Mutating a nanobody against a bacterial RusA family endonuclease

The starting design is a 121-residue nanobody modelled against a mostly helical face of a bacterial RusA family crossover junction endodeoxyribonuclease. All structures and binding changes here are computed predictions, not measurements.

Target sequence: MEPIELSLPWPPSVNTYWRINPQGRKPGMLISREGREYRAEVAARVMLARASARITDLIRLTVELYPPDGRRRDTDNVLKAIFDALEFAGVYADDVQIHELHVIRQCQERPGHVDVRVEPLGLSIDTWRGGCRG

Starting nanobody: QVQLQESGGGLVQAGGSLRLSCTYSGQTDDIIFLGWFRQAPGKERETVATIAYGGSFTQYADAVKGRFTISRDNAKDTVYLEMNSLKPEDTAVYYCASASPYYGGFRWSNWGQGTQVTVSS

Structure prediction before any mutation:
Amino acid sequence: MEPIELSLPWPPSVNTYWRINPQGRKPGMLISREGREYRAEVAARVMLARASARITDLIRLTVELYPPDGRRRDTDNVLKAIFDALEFAGVYADDVQIHELHVIRQCQERPGHVDVRVEPLGLSIDTWRGGCRG
Amino acid sequence: QVQLQESGGGLVQAGGSLRLSCTYSGQTDDIIFLGWFRQAPGKERETVATIAYGGSFTQYADAVKGRFTISRDNAKDTVYLEMNSLKPEDTAVYYCASASPYYGGFRWSNWGQGTQVTVSS
Repeated sequence: MEPIELSLPWPPSVNTYWRINPQGRKPGMLISREGREYRAEVAARVMLARASARITDLIRLTVELYPPDGRRRDTDNVLKAIFDALEFAGVYADDVQIHELHVIRQCQERPGHVDVRVEPLGLSIDTWRGGCRG
Repeated sequence: QVQLQESGGGLVQAGGSLRLSCTYSGQTDDIIFLGWFRQAPGKERETVATIAYGGSFTQYADAVKGRFTISRDNAKDTVYLEMNSLKPEDTAVYYCASASPYYGGFRWSNWGQGTQVTVSS
């Protein structure tokens, strides 16, 4: 399968993408309106590119970040929204499939955006044991 | 389940304008696209306009391009169709629909009851 290449909009902040579930048992995360709009936008781009492949193998994910401004941001917070949106859009089934992750912080650009490359590795998650050998 | 309710249909003279509204409710977390479709008597239902839930991607049937505008206001859970320069051939029942993810793609899985638009000459 050929690698999937997509350009995505810059995600909302993690504090805007998710909201705390007000239920009493355990504080959980629910997707906010801003988060729903983002992942629907990502899904639209995936569908137009015919990239909703529902890859089940392990993948290499490359993420190039083009921030919209110079504000300091934690890289992992940006990635959580991207992982969720790609999963929702059906590029892959579960982010546990990410075997390799490459994140490159690129130049500041207005408006900001994110380029992603998704490469199936030909390794089934079910047959990959993950054990290390010395 | 997503529930959809159209309003704003009616009788209008050719060259006139109408604005259709559709409210959506229920399990809306999975909506990817919203759309307007129409069915004239004796014809199959056809796409009129679609919009991504996030608002940036729109698509129009050739017959309505330049005359109709789809938009959405997710704070009000509403999608709109502004119809200008109406023609008698725009006469149809107009349906609102939502699309959600489905088996490697999406599917228009929820539909409203429809609202009649009649354009007199």

Numbering is sequential along each chain and follows no antibody scheme. In CDR1, Asp29 and Asp30 form salt bridges with target Arg36 and Arg39, while Ile32 rests against target Ala43 and Phe88. In CDR2, Tyr53 lies across target Arg36, Glu37 and Ala40. In CDR3, Pro101 meets target Phe88, and Phe106 meets target Met47. Each mutant is made from, and compared with, the incumbent, the best design so far.

Introducing p.Gly54Lys/p.Ser56Arg into CDR2 is predicted to strongly disfavor binding. Gly54 grazes target Glu37, Ala40 and Glu41, and Ser56 hydrogen-bonds to that last glutamate. Positive charges look well matched to these acids, yet the mutant cannot be placed with confidence. There may be too little room for long side chains.

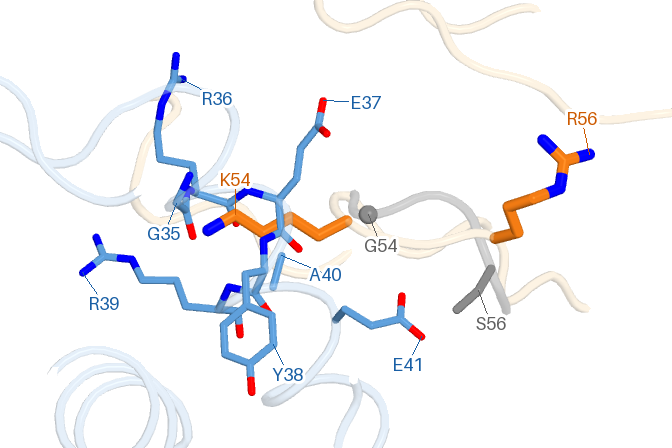
The p.Gly54Lys/p.Ser56Arg mutant is overlaid on the incumbent's pose near target Glu37 and Glu41, with old side chains gray, new ones orange and target residues blue. These views use one predicted model apiece and draw its polar contacts as dashes; a bond that most other predictions lack is treated as absent in the text.

With p.Ile32Val/p.Pro101Met, predicted affinity decreases. In CDR1, Val32 keeps target Phe88 but loses Ala43, while in CDR3, Met101 reaches beyond target Phe88 to Met47 and Ala89. Asp30 slips from target Phe88 and Phe57 from target Ala44, suggesting that the added reach comes at a cost to the wider fit.

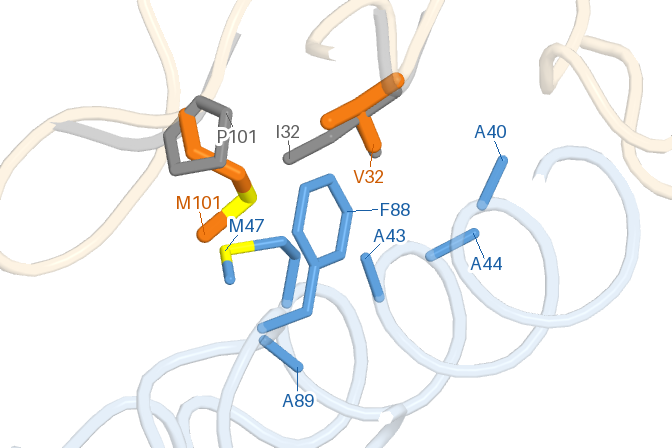
The p.Ile32Val/p.Pro101Met mutations appear with target Ala43, Met47, Phe88 and Ala89.

In the p.Asp30Leu/p.Ser56His mutant, modelled recognition of the target is poorer than in the incumbent. Leucine cannot keep Asp30's salt bridge to target Arg39, and His56 leans on target Glu41 without serine's hydrogen bond. Neighboring Asp29 also loses its bonds to both target arginines, so the damage may spread through the polar network.

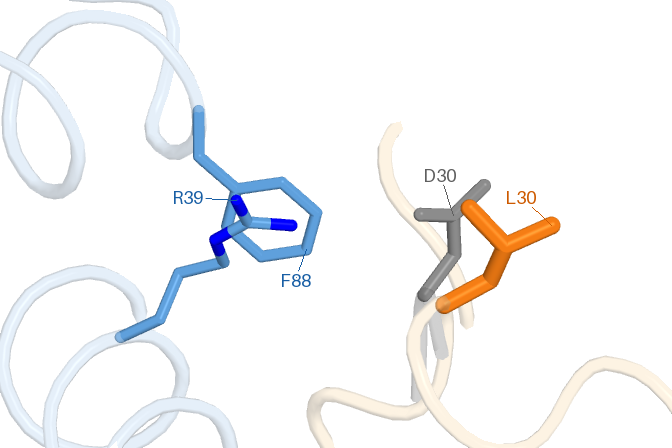
The p.Asp30Leu mutation is shown beside target Arg39 and Phe88.

After p.Gly54Lys/p.Gly105His, the binder is expected to lose affinity. Gly54 lies by the target's glutamates, and Gly105 in CDR3 skims target Met47 and Ser52. No reliable pose emerges, and either larger residue could crowd the interface or restrict its loop.

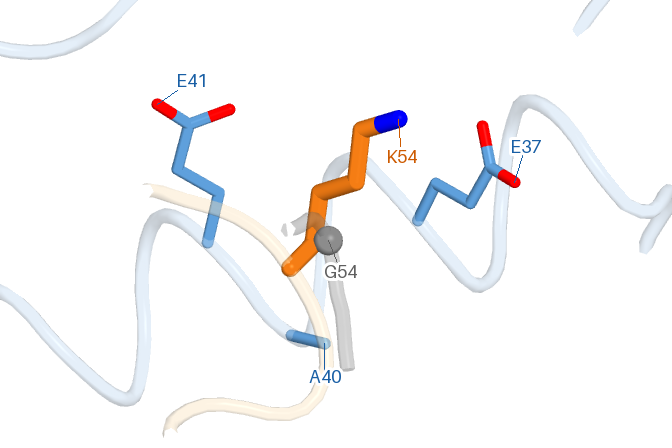
The p.Gly54Lys mutation is drawn with target Glu37, Ala40 and Glu41.

The binder with p.Tyr53Trp/p.Gly104Asp is a much weaker predicted hit. Tryptophan is bulkier than Tyr53, which hydrogen-bonds to target Arg36, and lacks its hydroxyl. Aspartate adds charge where Gly104 brushes target Ser52. Either could be responsible, since the mutant's placement is too uncertain to read.

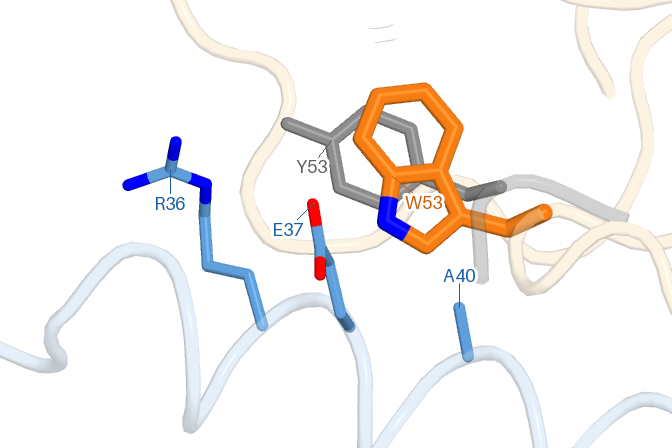
The p.Tyr53Trp mutation appears with target Arg36, Glu37 and Ala40.

Within CDR1, p.Asp29Ala/p.Ile31Asp strongly disfavors modelled binding. Alanine removes the carboxylate that pairs with target Arg36, and the new acid replaces an isoleucine in faint contact with target Ala40. The mutant finds no dependable pose, which suggests that keeping the loop's net charge is not enough.

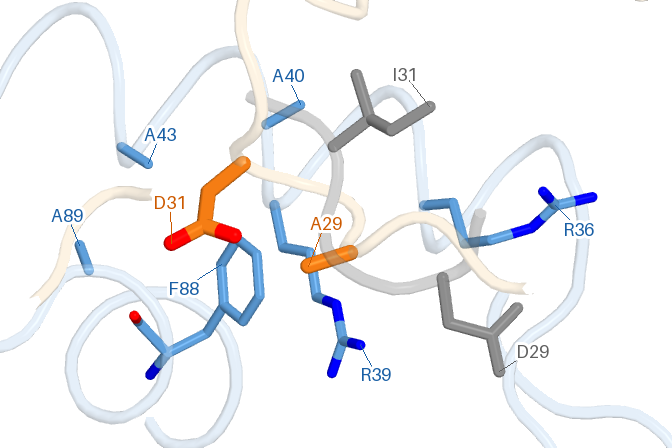
The p.Asp29Ala/p.Ile31Asp mutant is laid onto the incumbent's pose near target Arg36, Arg39 and Ala40.

With p.Ile32Val/p.Ala52Val, affinity is expected to increase. Val32 holds target Ala43 and Phe88 and adds Met47. In CDR2, where Ala52 hardly reaches the helix, Val52 nestles against target Ala40, Glu41 and Ala44. Asp29 gains target Ile31, Phe33 gains target Met47, and Gly55 makes a backbone hydrogen bond to target Glu41, which Phe57 releases. Compact branched side chains plausibly suit this alanine-rich surface, though neither valine is tested alone. Both carry forward in the new incumbent.

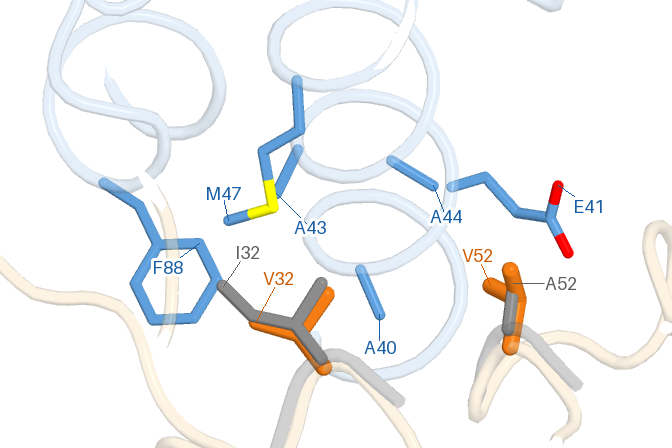
The p.Ile32Val/p.Ala52Val mutations are shown with target Ala40, Ala43, Ala44, Met47 and Phe88.

In the p.Val32Ile/p.Pro101Phe mutant, predicted recognition is far poorer. Ile32 retains only target Ala43, and Phe101 exchanges target Phe88 for Met47 and Ala89. Both positions thus leave the target's aromatic ring, while Asp29 and Asp30 lose their bonds to target Arg39. The added bulk may lever CDR1 away.

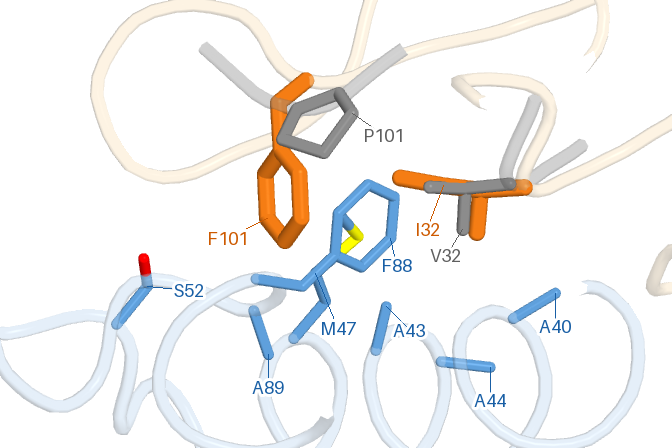
The p.Val32Ile/p.Pro101Phe mutations are drawn with target Ala43, Met47, Phe88 and Ala89.

After p.Gly55Ala/p.Tyr103His, the binder shows a loss in computed affinity. Ala55 touches target Glu41 without glycine's backbone hydrogen bond, and that glutamate also loses its hydrogen bonds with binder Ser56 and its packing with binder Val52. In CDR3, histidine gives up the contact that Tyr103 makes with target Arg54. Both loops may contribute.

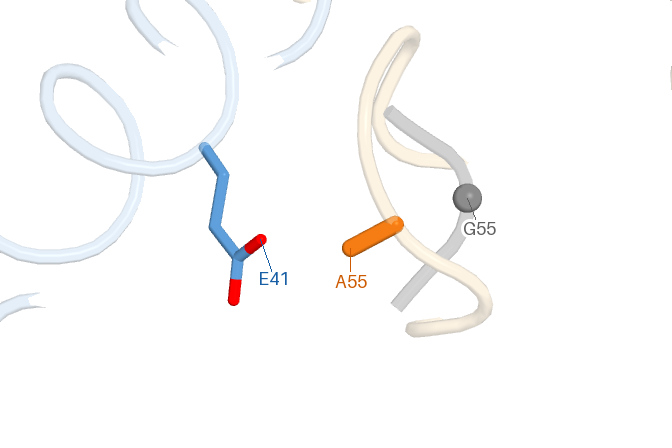
The p.Gly55Ala mutation appears beside target Glu41.

The binder with p.Val52Glu/p.Pro101Thr is predicted to be a far weaker hit, with no trustworthy pose. Glutamate puts an acid where Val52 meets target Ala40, Glu41 and Ala44, possibly inviting repulsion. Threonine removes the rigid proline ring that rests on target Phe88.

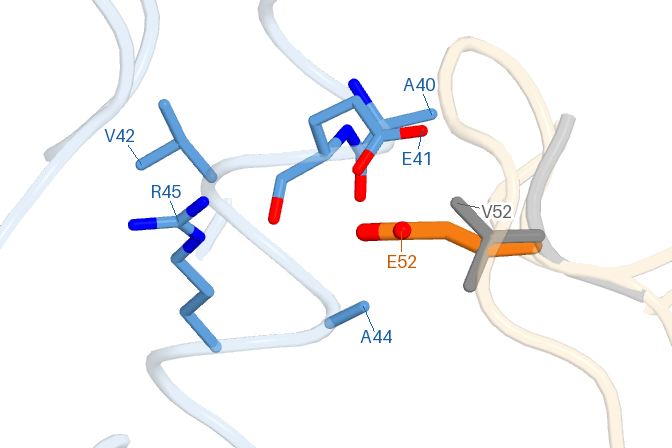
The p.Val52Glu mutation is overlaid on the incumbent's pose near target Ala40, Glu41 and Ala44.

Placing p.Val52Arg/p.Phe106Trp in the binding loops heavily disfavors predicted binding. Arginine is long and charged for valine's spot beside target Ala40 and Ala44, and tryptophan enlarges the ring against target Met47. Crowding is plausible, but the new contacts cannot be resolved.

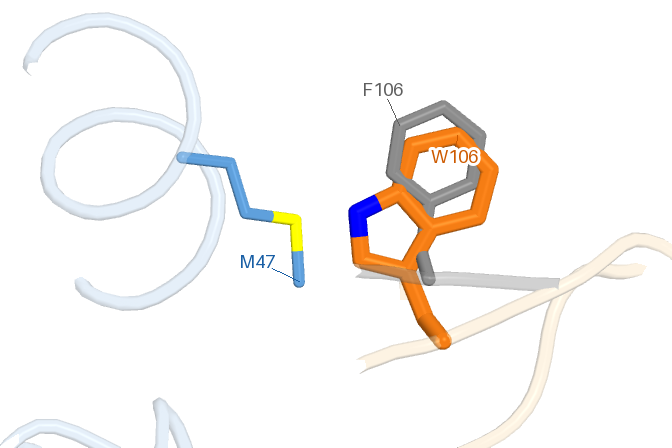
The p.Phe106Trp mutation is laid onto the incumbent's pose beside target Met47.

With p.Phe57Leu/p.Gly104Thr, computed affinity increases. Phe57 in CDR2 has no stable contact in the incumbent, and leucine lightly brushes target Ala44 and Leu48. Thr104 settles against target Ser52, which glycine only grazes. However, Phe33 loses target Met47, and Val52 loses target Glu41 and Ala44, so the contacts explain the gain only in part. This mutant becomes the incumbent.

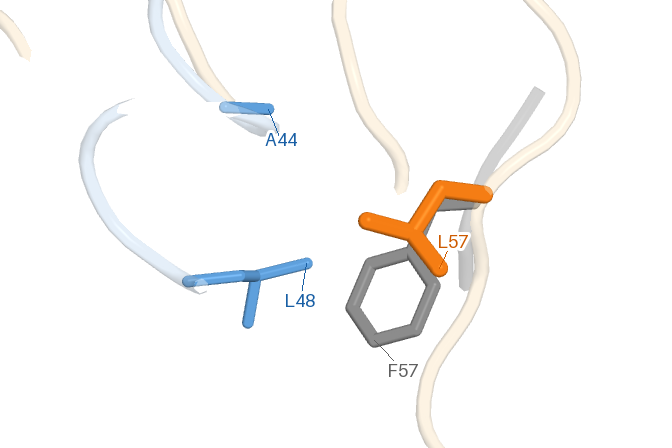
The p.Phe57Leu mutation is shown with target Ala44 and Leu48.

In the p.Thr28Ser/p.Thr104Asn mutant, modelled recognition is about equal to the incumbent's. Either residue at CDR1 position 28 just skims target Arg36. Asn104 trades threonine's packing for glancing contact with target Ser52 and Arg54, so that packing may be dispensable. The incumbent stays.

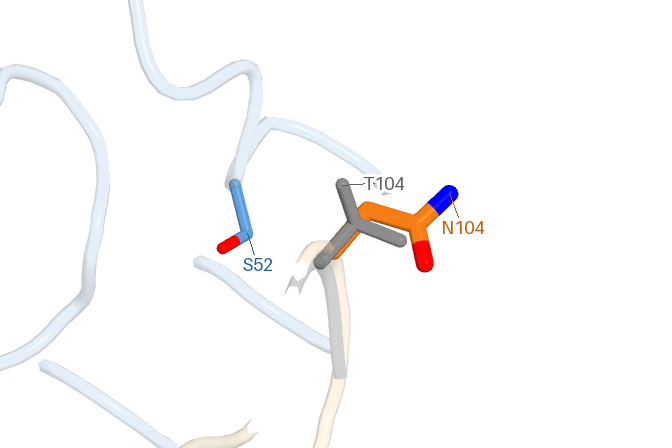
The p.Thr104Asn mutation is drawn beside target Ser52.

After p.Val52Ala/p.Pro101Met, the binder shows a large predicted loss in affinity. Ala52 no longer presses on target Ala40, and Met101 keeps target Met47 but leaves Phe88 for Ala89. Asp29 and Asp30 again lose their bonds to target Arg39. Regained contacts, from Ser56 to target Glu41 and from Tyr103 to target Arg54, apparently cannot compensate.

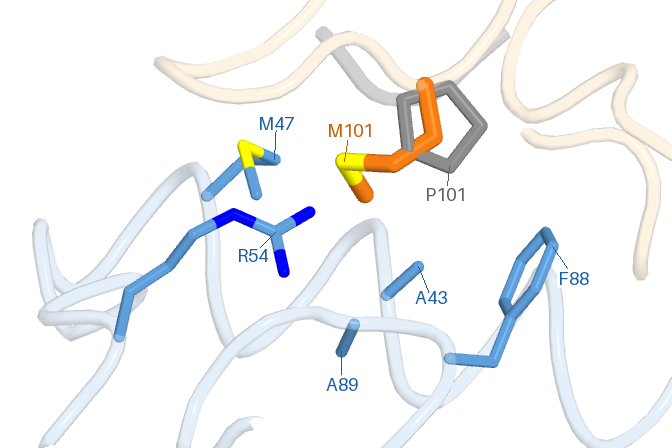
The p.Pro101Met mutation appears with target Met47, Phe88 and Ala89.

The binder with p.Tyr53Leu/p.Leu57Ala is a much weaker modelled hit. Leu53 still covers target Arg36 and Ala40, but loses the hydrogen bond to that arginine and the contact with target Glu37. Ala57 gives up only light contacts, and Asp29 loses its backbone hydrogen bond to target Arg39. The contacts suggest a role for tyrosine's ring and hydroxyl, although the two mutations are not separated.

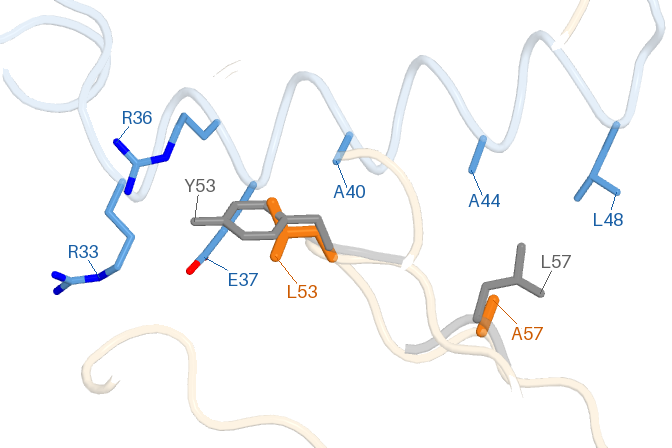
The p.Tyr53Leu/p.Leu57Ala mutations are shown with target Arg36, Glu37, Ala40, Ala44 and Leu48.

Across CDR2 and CDR3, p.Gly55His/p.Gly105Met is computed to sharply disfavor binding. Gly55 sits just at target Glu41 and Gly105 at target Met47. The mutant has no convincing pose, perhaps because these loops need glycine's small size or backbone freedom.

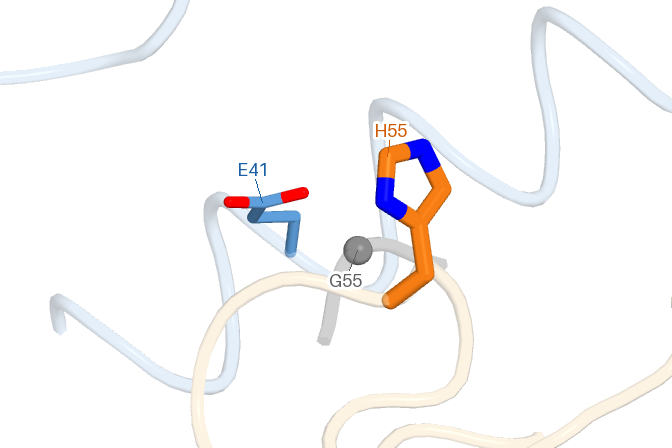
The p.Gly55His mutation is drawn beside target Glu41.

With p.Gly54Leu/p.Phe106Asn, affinity is expected to fall steeply, and the pose is again uncertain. Leucine adds bulk beside target Glu37, Ala40 and Glu41, as lysine does in earlier mutants, hinting at a limit on size regardless of charge. Asparagine also removes the aromatic partner of target Met47.

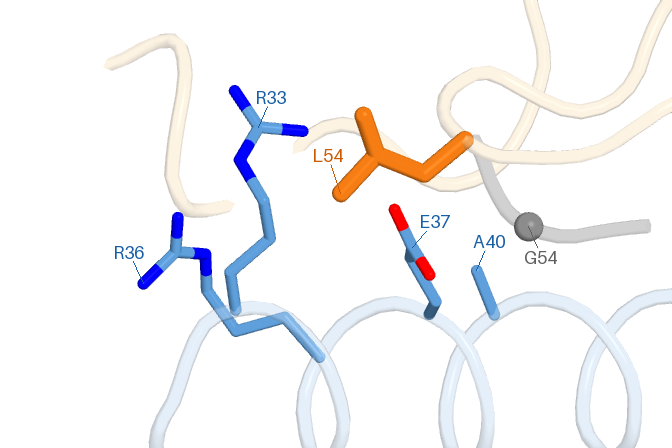
The p.Gly54Leu mutation appears with target Arg33, Arg36, Glu37 and Ala40.

The best design overall carries p.Ile32Val/p.Ala52Val/p.Phe57Leu/p.Gly104Thr. Its predicted binding is far better than the starting design's, with moderate confidence in the modelled interface.

Final nanobody: QVQLQESGGGLVQAGGSLRLSCTYSGQTDDIVFLGWFRQAPGKERETVATIVYGGSLTQYADAVKGRFTISRDNAKDTVYLEMNSLKPEDTAVYYCASASPYYTGFRWSNWGQGTQVTVSS

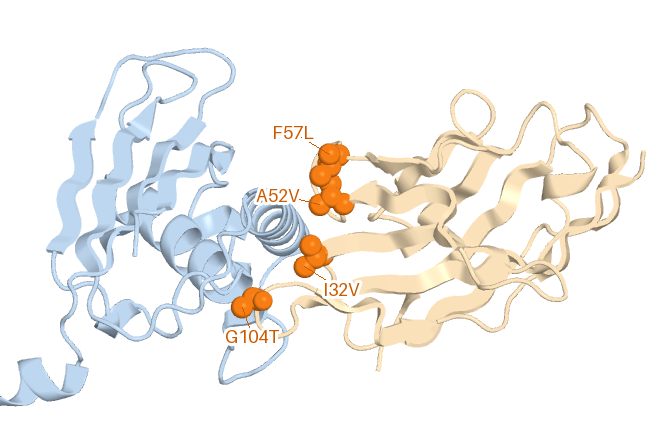
The final complex shows the target in pale blue and the binder in pale orange, with side chains that differ from the start as orange spheres.

Against this target, the predictions favor acids at binder positions 29 and 30 to pair with target Arg36 and Arg39, and a tyrosine at 53 that both packs and hydrogen-bonds. Framework Asn74 adds a hydrogen bond to target Glu37. Beside these polar contacts, they favor compact hydrophobic residues: Val32 and Pro101 against target Met47 and Phe88, and Val52 against target Ala40. The binder's Phe33 and Phe106 cover target Ala44 and Met47, while Leu57 and a modest polar residue at 104 suit the rim.

The predictions disfavor mutants that enlarge the binder's glycines at 54, 55 or 105, put charge at 52, remove the CDR1 acids, or replace Tyr53, Pro101 or Phe106. Each warning rests on paired mutations, but together they favor small adjustments in shape that preserve the contacts with target Arg39 and Phe88.